Engineer: The target is a bacterial cobalamin-binding protein: MRIVSLACSNTEIVCALGCADLLVGVDDHSDFPEEVVAPLPKVGPDLDIDVEKVAALEPDLVLATLTVPGHEKVVERLEAAGLPFIAPEPVSIDDVYRDIRDIAKRLGVPESAHQLIAAMRAELGGDSRSGGAGEGGVGAVDAGPDAGADERPKILIQWWPKPVITPGRRSWATDVISAAGGRAVLGDEDHKSRPMTDDEVAEADPDAVVLSWCGVHPDKYRPDVVLRNERWQDLDFVRRGRVYCIGEPFLGRPGPRLVEGVRAMREVVDEIKGASLST

The starting minibinder is: EDLLEELLKNFRERFLKFSGDDEKVEKVFDEFLKELSKALKNNDPDGAEKAFEKFFIKLYRELGYDFGGFSTLYLFRDFFADFDDDDFFDDFFR

In silico complex, binder last:
Amino acid sequence: MRIVSLACSNTEIVCALGCADLLVGVDDHSDFPEEVVAPLPKVGPDLDIDVEKVAALEPDLVLATLTVPGHEKVVERLEAAGLPFIAPEPVSIDDVYRDIRDIAKRLGVPESAHQLIAAMRAELGGDSRSGGAGEGGVGAVDAGPDAGADERPKILIQWWPKPVITPGRRSWATDVISAAGGRAVLGDEDHKSRPMTDDEVAEADPDAVVLSWCGVHPDKYRPDVVLRNERWQDLDFVRRGRVYCIGEPFLGRPGPRLVEGVRAMREVVDEIKGASLST
Amino acid sequence: EDLLEELLKNFRERFLKFSGDDEKVEKVFDEFLKELSKALKNNDPDGAEKAFEKFFIKLYRELGYDFGGFSTLYLFRDFFADFDDDDFFDDFFR
Repeated sequence: MRIVSLACSNTEIVCALGCADLLVGVDDHSDFPEEVVAPLPKVGPDLDIDVEKVAALEPDLVLATLTVPGHEKVVERLEAAGLPFIAPEPVSIDDVYRDIRDIAKRLGVPESAHQLIAAMRAELGGDSRSGGAGEGGVGAVDAGPDAGADERPKILIQWWPKPVITPGRRSWATDVISAAGGRAVLGDEDHKSRPMTDDEVAEADPDAVVLSWCGVHPDKYRPDVVLRNERWQDLDFVRRGRVYCIGEPFLGRPGPRLVEGVRAMREVVDEIKGASLST
Repeated sequence: EDLLEELLKNFRERFLKFSGDDEKVEKVFDEFLKELSKALKNNDPDGAEKAFEKFFIKLYRELGYDFGGFSTLYLFRDFFADFDDDDFFDDFFR
């Protein structure tokens, strides 16, 4: 079986399933694991996937994606070339589990998916939501004085610094924040991600900012860009210096390394909660 | 300057392959490139930041563009790679 992967998250899933030897080509942005991807033929960057080169590799399956803008046209060209493919569009951690299962089924390794998903769930939390379709019934418990307030730390993930671009409800990154015990600033808005103006950020008044800048190596993340913003000087997170960095491989990729993302995010949330208790 | 114009031309060509035949998206992108080119030629980092901000806000508010997760924003990774300068990001985001 010959697999071409067109997204770094799909590459990482194939390798995490123990199927790295099936890869015969990857997109230019696939970088992990390095020893697997470095020798492989590259079939182009996100904006310029070379479908003719993909076809020349004679794949039995192409792992495309719809999480990258413009890949609808890549999918159309794969169809026109008669190439077999799947093209996931995850918007949640549950969708990531679905994609792992679907890929593993195509690769003939369903038990590897079961094991990988079980390991991921152990790190991503969620004990009360593992119970399936059954609703807990009416608890007869009064909501109490705190019923109208969500006291979880508000976290603003920055995919981009100017303008701020941050996830909404339909994002695996919002689920990572929730699993870590926080809430995403835009977690109630029904979209994937959107820009915010500096005024909107100030009105949201986040408890912390987490840099995960698209296309930027983590060594080049600059918390000072956030801390020096003139519009935000009166905000508590700026005065407390609550700007953190979590590399894009751990938040921006809907794949197995989200478990490292949730660990790092939990440290951020716990620091905010711990400081509130101490003060 | 001639190198900058070639880089912006290549970036436009790659973006248009991605955006398809949507004339509204193309118009917004061309306005962005004009503003970015002016800012870069004038060594105006504040102007460059404003061009990016205006562009992303227009995509969302006027064209209904829903930015996906982190991989969706790789749209601009090739543009930054073409500058091939370790200090490039510092010049745009001061």

All structures and changes in binding here are computer predictions, not laboratory measurements.

What happens with the binder mutations Y60L, R61T and D78K?

Analyst: The design underperforms the start by a wide margin in silico. In the starting binder's helix 3, Tyr60 lies against target Arg194 and Pro195, and Arg61 forms a salt bridge with target Glu200. Binder Asp78 only grazes the surface. The mutant cannot be placed reliably on the target, so its contacts cannot explain the drop. The start remains the running best.

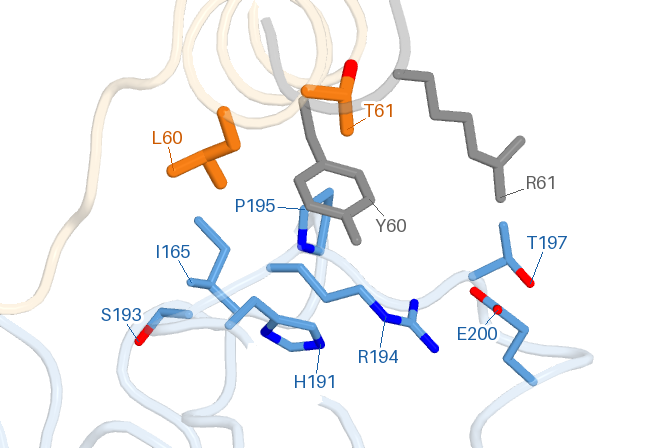
Y60L and R61T near target Arg194, Pro195 and Glu200, with old side chains gray, new ones orange and target residues blue. Dashes in these pictures mark polar contacts in a single prediction; the text follows the consensus of the predictions, so the two can differ.

Engineer: How about G69P with D90E?

Analyst: This outperforms the start in silico and becomes the running best. The binder's loop Gly69 hardly reaches target Trp172, whereas proline rests on target Trp159 and Ser193 and may stiffen the loop. In helix 5, position 90 trades its salt bridge with target Arg222 for one with Lys220. The binder also shifts, and neither mutation can take sole credit.

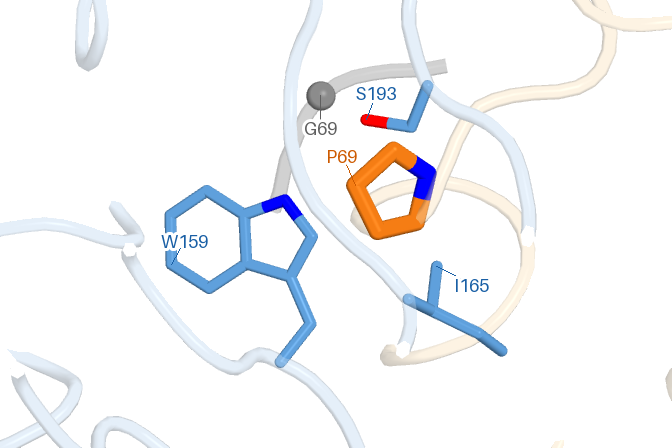
G69P beside target Trp159, Ile165 and Ser193, with the old binder overlaid on the new pose.

Engineer: What if D84K and F93Y are added to that?

Analyst: The pair underperforms the running best in silico. Near the binder's end, Phe93 nestles against target Trp160, Pro161 and Trp213, with a backbone hydrogen bond to Arg222. Tyrosine meets only Pro161 and Val225, suggesting that its hydroxyl suits this nonpolar site poorly. Binder loop position 84 has no stable contact either way.

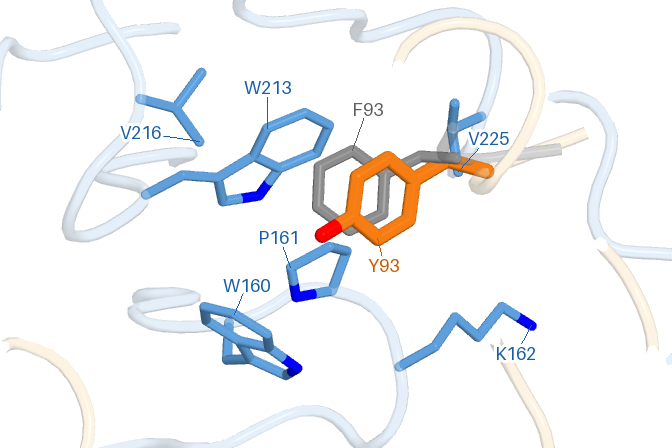
F93Y among target Trp160, Pro161, Trp213 and Val225.

Engineer: What do F56V and I57F do?

Analyst: Together they outperform the running best in silico, and both carry forward. In helix 3, the smaller Val56 gives up target Trp160 and Ile165, keeps Pro163 and gains Pro195. Binder Ile57 touches just target Pro163, but Phe57 extends over Pro195, Met196 and Thr197 too. The binder repositions, and moving the ring along the helix plausibly fits this proline-rich surface better.

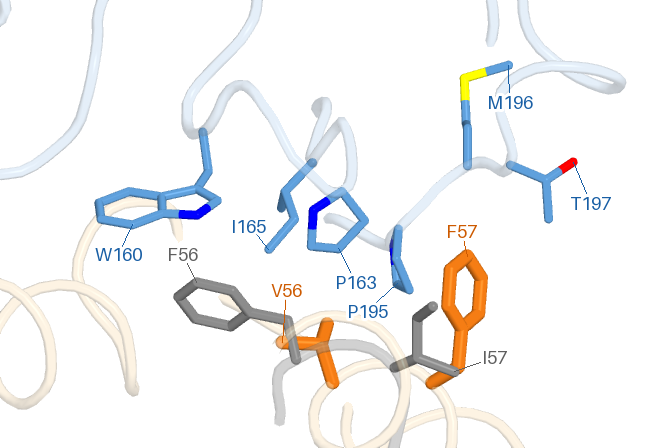
F56V and I57F with target Trp160, Pro163, Pro195, Met196 and Thr197.

Engineer: And F18M, E53A and F70D?

Analyst: In silico, this design outperforms the running best and replaces it. In helix 1, Met18 keeps target Leu47 and exchanges Gly70 for Pro69. Binder Ala53 touches target Pro163 as glutamate does, so a charge seems unnecessary there. Loop residue 70 leaves target Cys214 and Gly252 for target Pro69, while the binder's own Pro69 picks up Gly252 and its Tyr74 reaches target Glu248. The individual contributions cannot be separated.

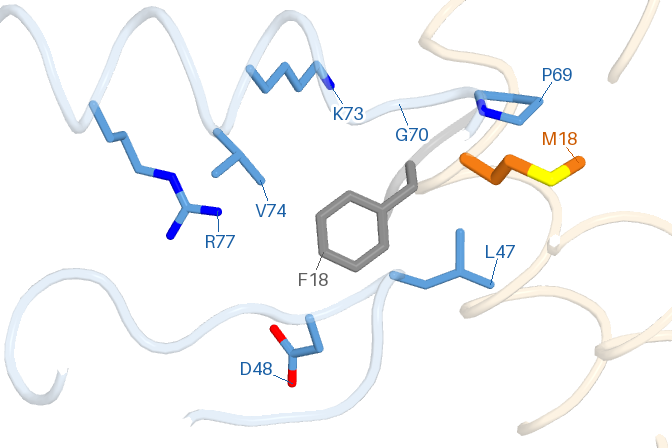
F18M near target Leu47, Asp48, Pro69 and Gly70.

Engineer: How does K17L with L73Q fare?

Analyst: It underperforms the running best in silico. Leucine cannot keep the salt bridge from binder Lys17 to target Asp48. In helix 4, Leu73 sits against target Trp159 and Cys214, while the polar glutamine leaves the tryptophan and contacts Cys214 and Gly215. Either loss could matter.

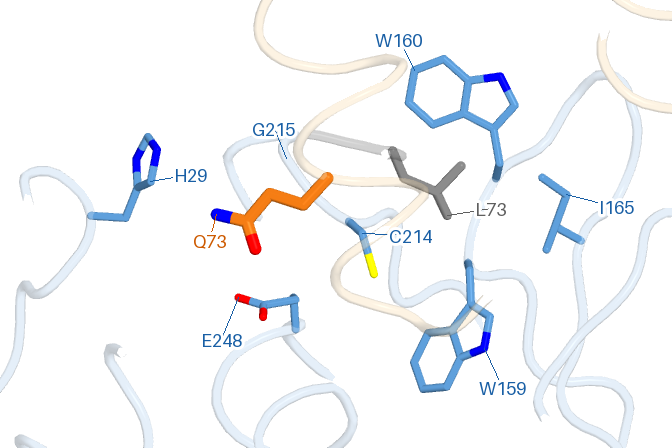
L73Q beside target Trp159, Cys214 and Gly215.

Engineer: What comes of F57Y, L73F and E90K?

Analyst: That design underperforms heavily in silico. Binder Tyr57 gains hydrogen bonds to target Glu200 and the backbone of Met196 and Thr197, but loses Pro163. Binder Phe73 trades target Trp159 for Trp160 and Ile165, and position 90 only brushes target Arg222 before and after. Binder Asp70 also ends up near the like-charged target Glu248. Altered packing and repulsion may outweigh the new bonds.

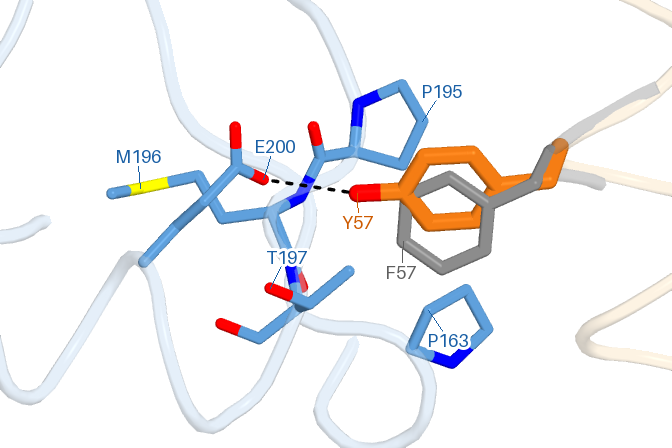
F57Y with target Pro163, Met196, Thr197 and Glu200.

Engineer: Suppose the mutations are F52M and F57L?

Analyst: They underperform the running best in silico. In helix 3, Phe52 presses against target Trp160 and Pro163, which methionine scarcely touches. Binder Leu57 retains target Pro195 and Thr197 but drops Pro163 and Met196. Flat phenyl rings probably cover this patch better.

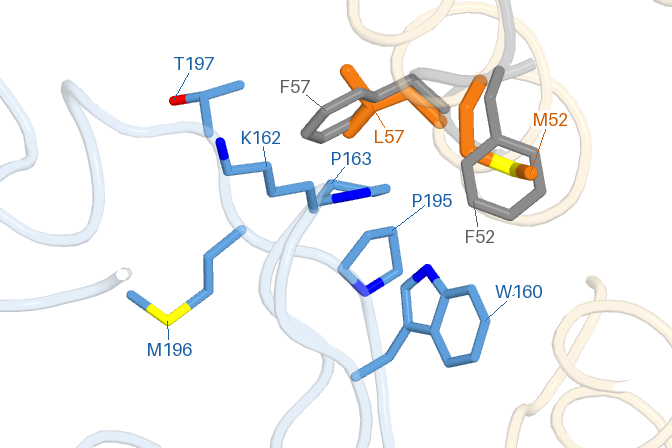
F52M and F57L near target Trp160, Pro163, Pro195 and Thr197.

Engineer: What about F76Y and F80M?

Analyst: The design performs about level in silico, so the running best stays. In helix 4, either ring at position 76 contacts target Trp160. Met80 loses the hold that phenylalanine has on that tryptophan, while binder Leu73 gains one. This side of the patch appears tolerant.

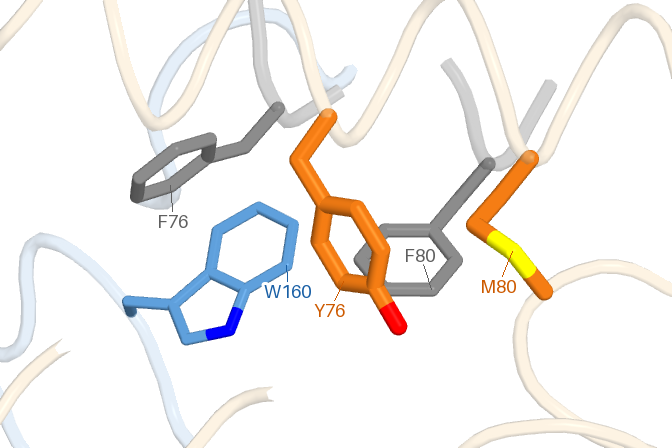
F76Y and F80M beside target Trp160.

Engineer: And V56A together with L73P?

Analyst: In silico, they underperform the running best. Binder Ala56 keeps target Pro195 but loses Pro163, as do binder Phe52 and Phe57. Binder Pro73 retains target Trp159 and Cys214 and adds Trp160, so its contacts don't explain the decline. Proline may strain helix 4, or alanine may simply be too small.

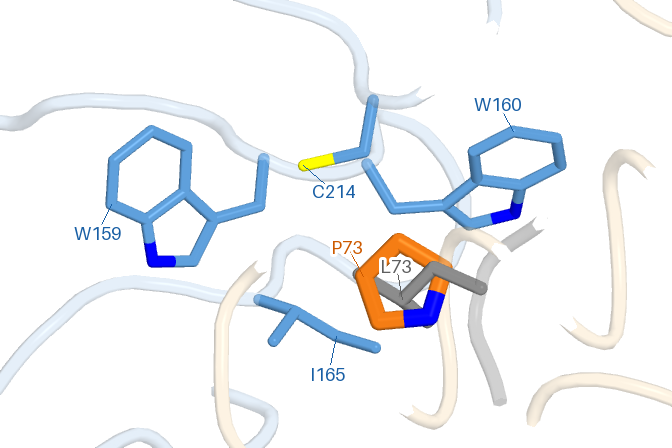
L73P among target Trp159, Trp160, Ile165 and Cys214.

Engineer: How do Y74E and R77I compare?

Analyst: They underperform by a large margin in silico. In helix 4, Tyr74 lies on target Cys214 and Gly215 and hydrogen-bonds to Glu248. Glutamate forfeits all that and puts a negative charge near target Asp46, where repulsion is likely. Binder Ile77 still touches target Gly215 but cannot make arginine's hydrogen bond to its backbone.

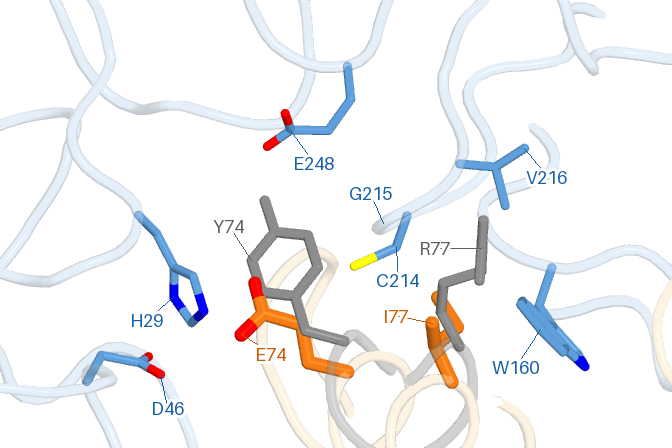
Y74E and R77I near target Asp46, Cys214, Gly215 and Glu248.

Engineer: What is the result of A53K and Y60M?

Analyst: This pair underperforms the running best in silico, though the contacts don't clearly show why. In helix 3, Met60 meets target Arg194 and Pro195 just as tyrosine does, and Lys53 keeps target Pro163 while adding Lys162. Neighboring positive charges or the missing ring might be responsible.

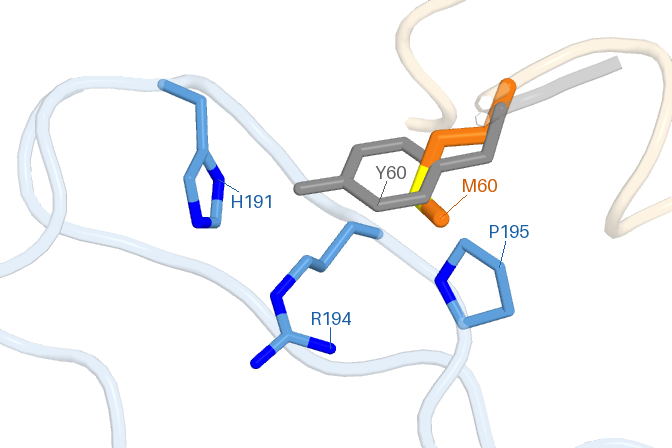
Y60M beside target His191, Arg194 and Pro195.

Engineer: What happens with F89W and R94K?

Analyst: It is roughly a tie in silico, and neither is kept. In helix 5, Trp89 holds target Trp160 but loses Val216. The binder's terminal Arg94 makes a backbone hydrogen bond to target Arg228, which lysine only skims. Those lost contacts seem to matter little here.

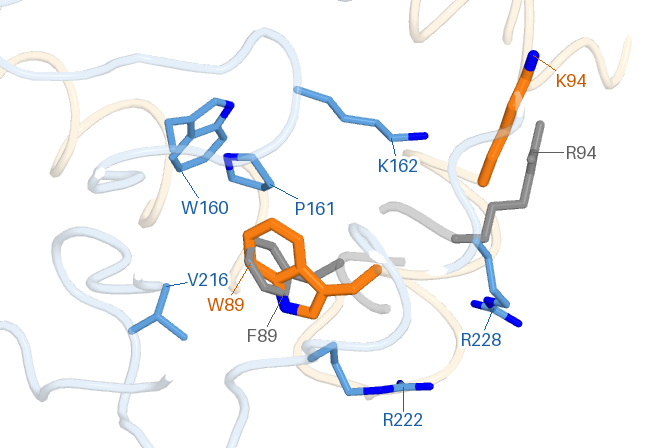
F89W and R94K with target Trp160, Lys162, Val216 and Arg228.

Engineer: How about F57W with P69T?

Analyst: The design underperforms the running best in silico. Binder Trp57 keeps target Pro195, Met196 and Thr197 but misses Pro163, as tyrosine and leucine do. In the binder's loop, Thr69 stays on target Trp159 and Trp172 but loses Gly252. Reduced coverage or a looser loop could account for it.

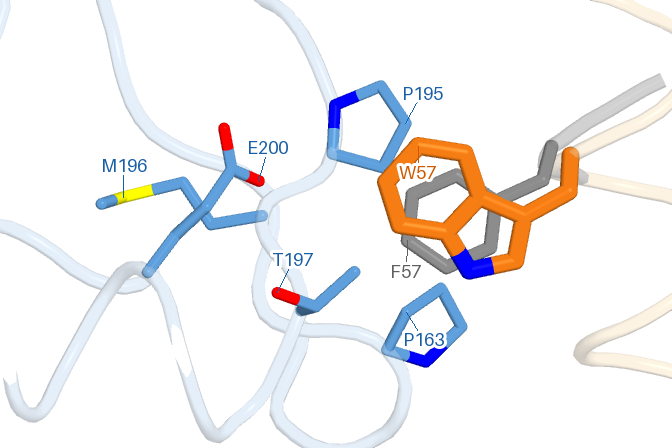
F57W near target Pro163, Pro195, Met196 and Thr197.

Engineer: Which design is best overall?

Analyst: The one carrying F18M, E53A, F56V, I57F, G69P, F70D and D90E, which far outperforms the start in silico and has a confidently predicted interface. Its sequence is: EDLLEELLKNFRERFLKMSGDDEKVEKVFDEFLKELSKALKNNDPDGAEKAFAKFVFKLYRELGYDFGPDSTLYLFRDFFADFDDDDFFEDFFR

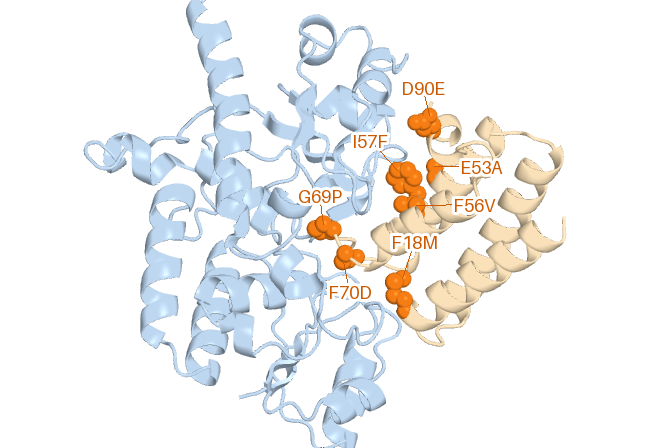
The final complex, with the target pale blue, the binder pale orange and side chains that differ from the start as orange spheres.

Engineer: What does this target want from a binder?

Analyst: The mutations come in groups, so preferences at single positions are inferences. The predictions favor nonpolar coverage of target Trp160, Pro163 and Pro195, using phenylalanine at binder positions 52, 57 and 93, valine at 56, a small residue at 53 and tyrosine at 60. Around target Trp159, they favor a rigid proline at binder position 69 and leucine at 73.

The favored polar pairings are binder Lys17 with target Asp48, binder Tyr74 with target Glu248, and binder Arg77 with the backbone of target Gly215. Binder Asp66 and Phe67 also engage target Arg170 and Ser193, respectively, though no design varies them. Binder positions 76, 80, 89 and 94 appear to accept similar side chains.

The predictions disfavor replacements at binder position 57 that lose target Pro163, a hydroxyl on the ring at 93, polar, bulky or helix-breaking residues at 73, and negative charges close to target Asp46 or Glu248.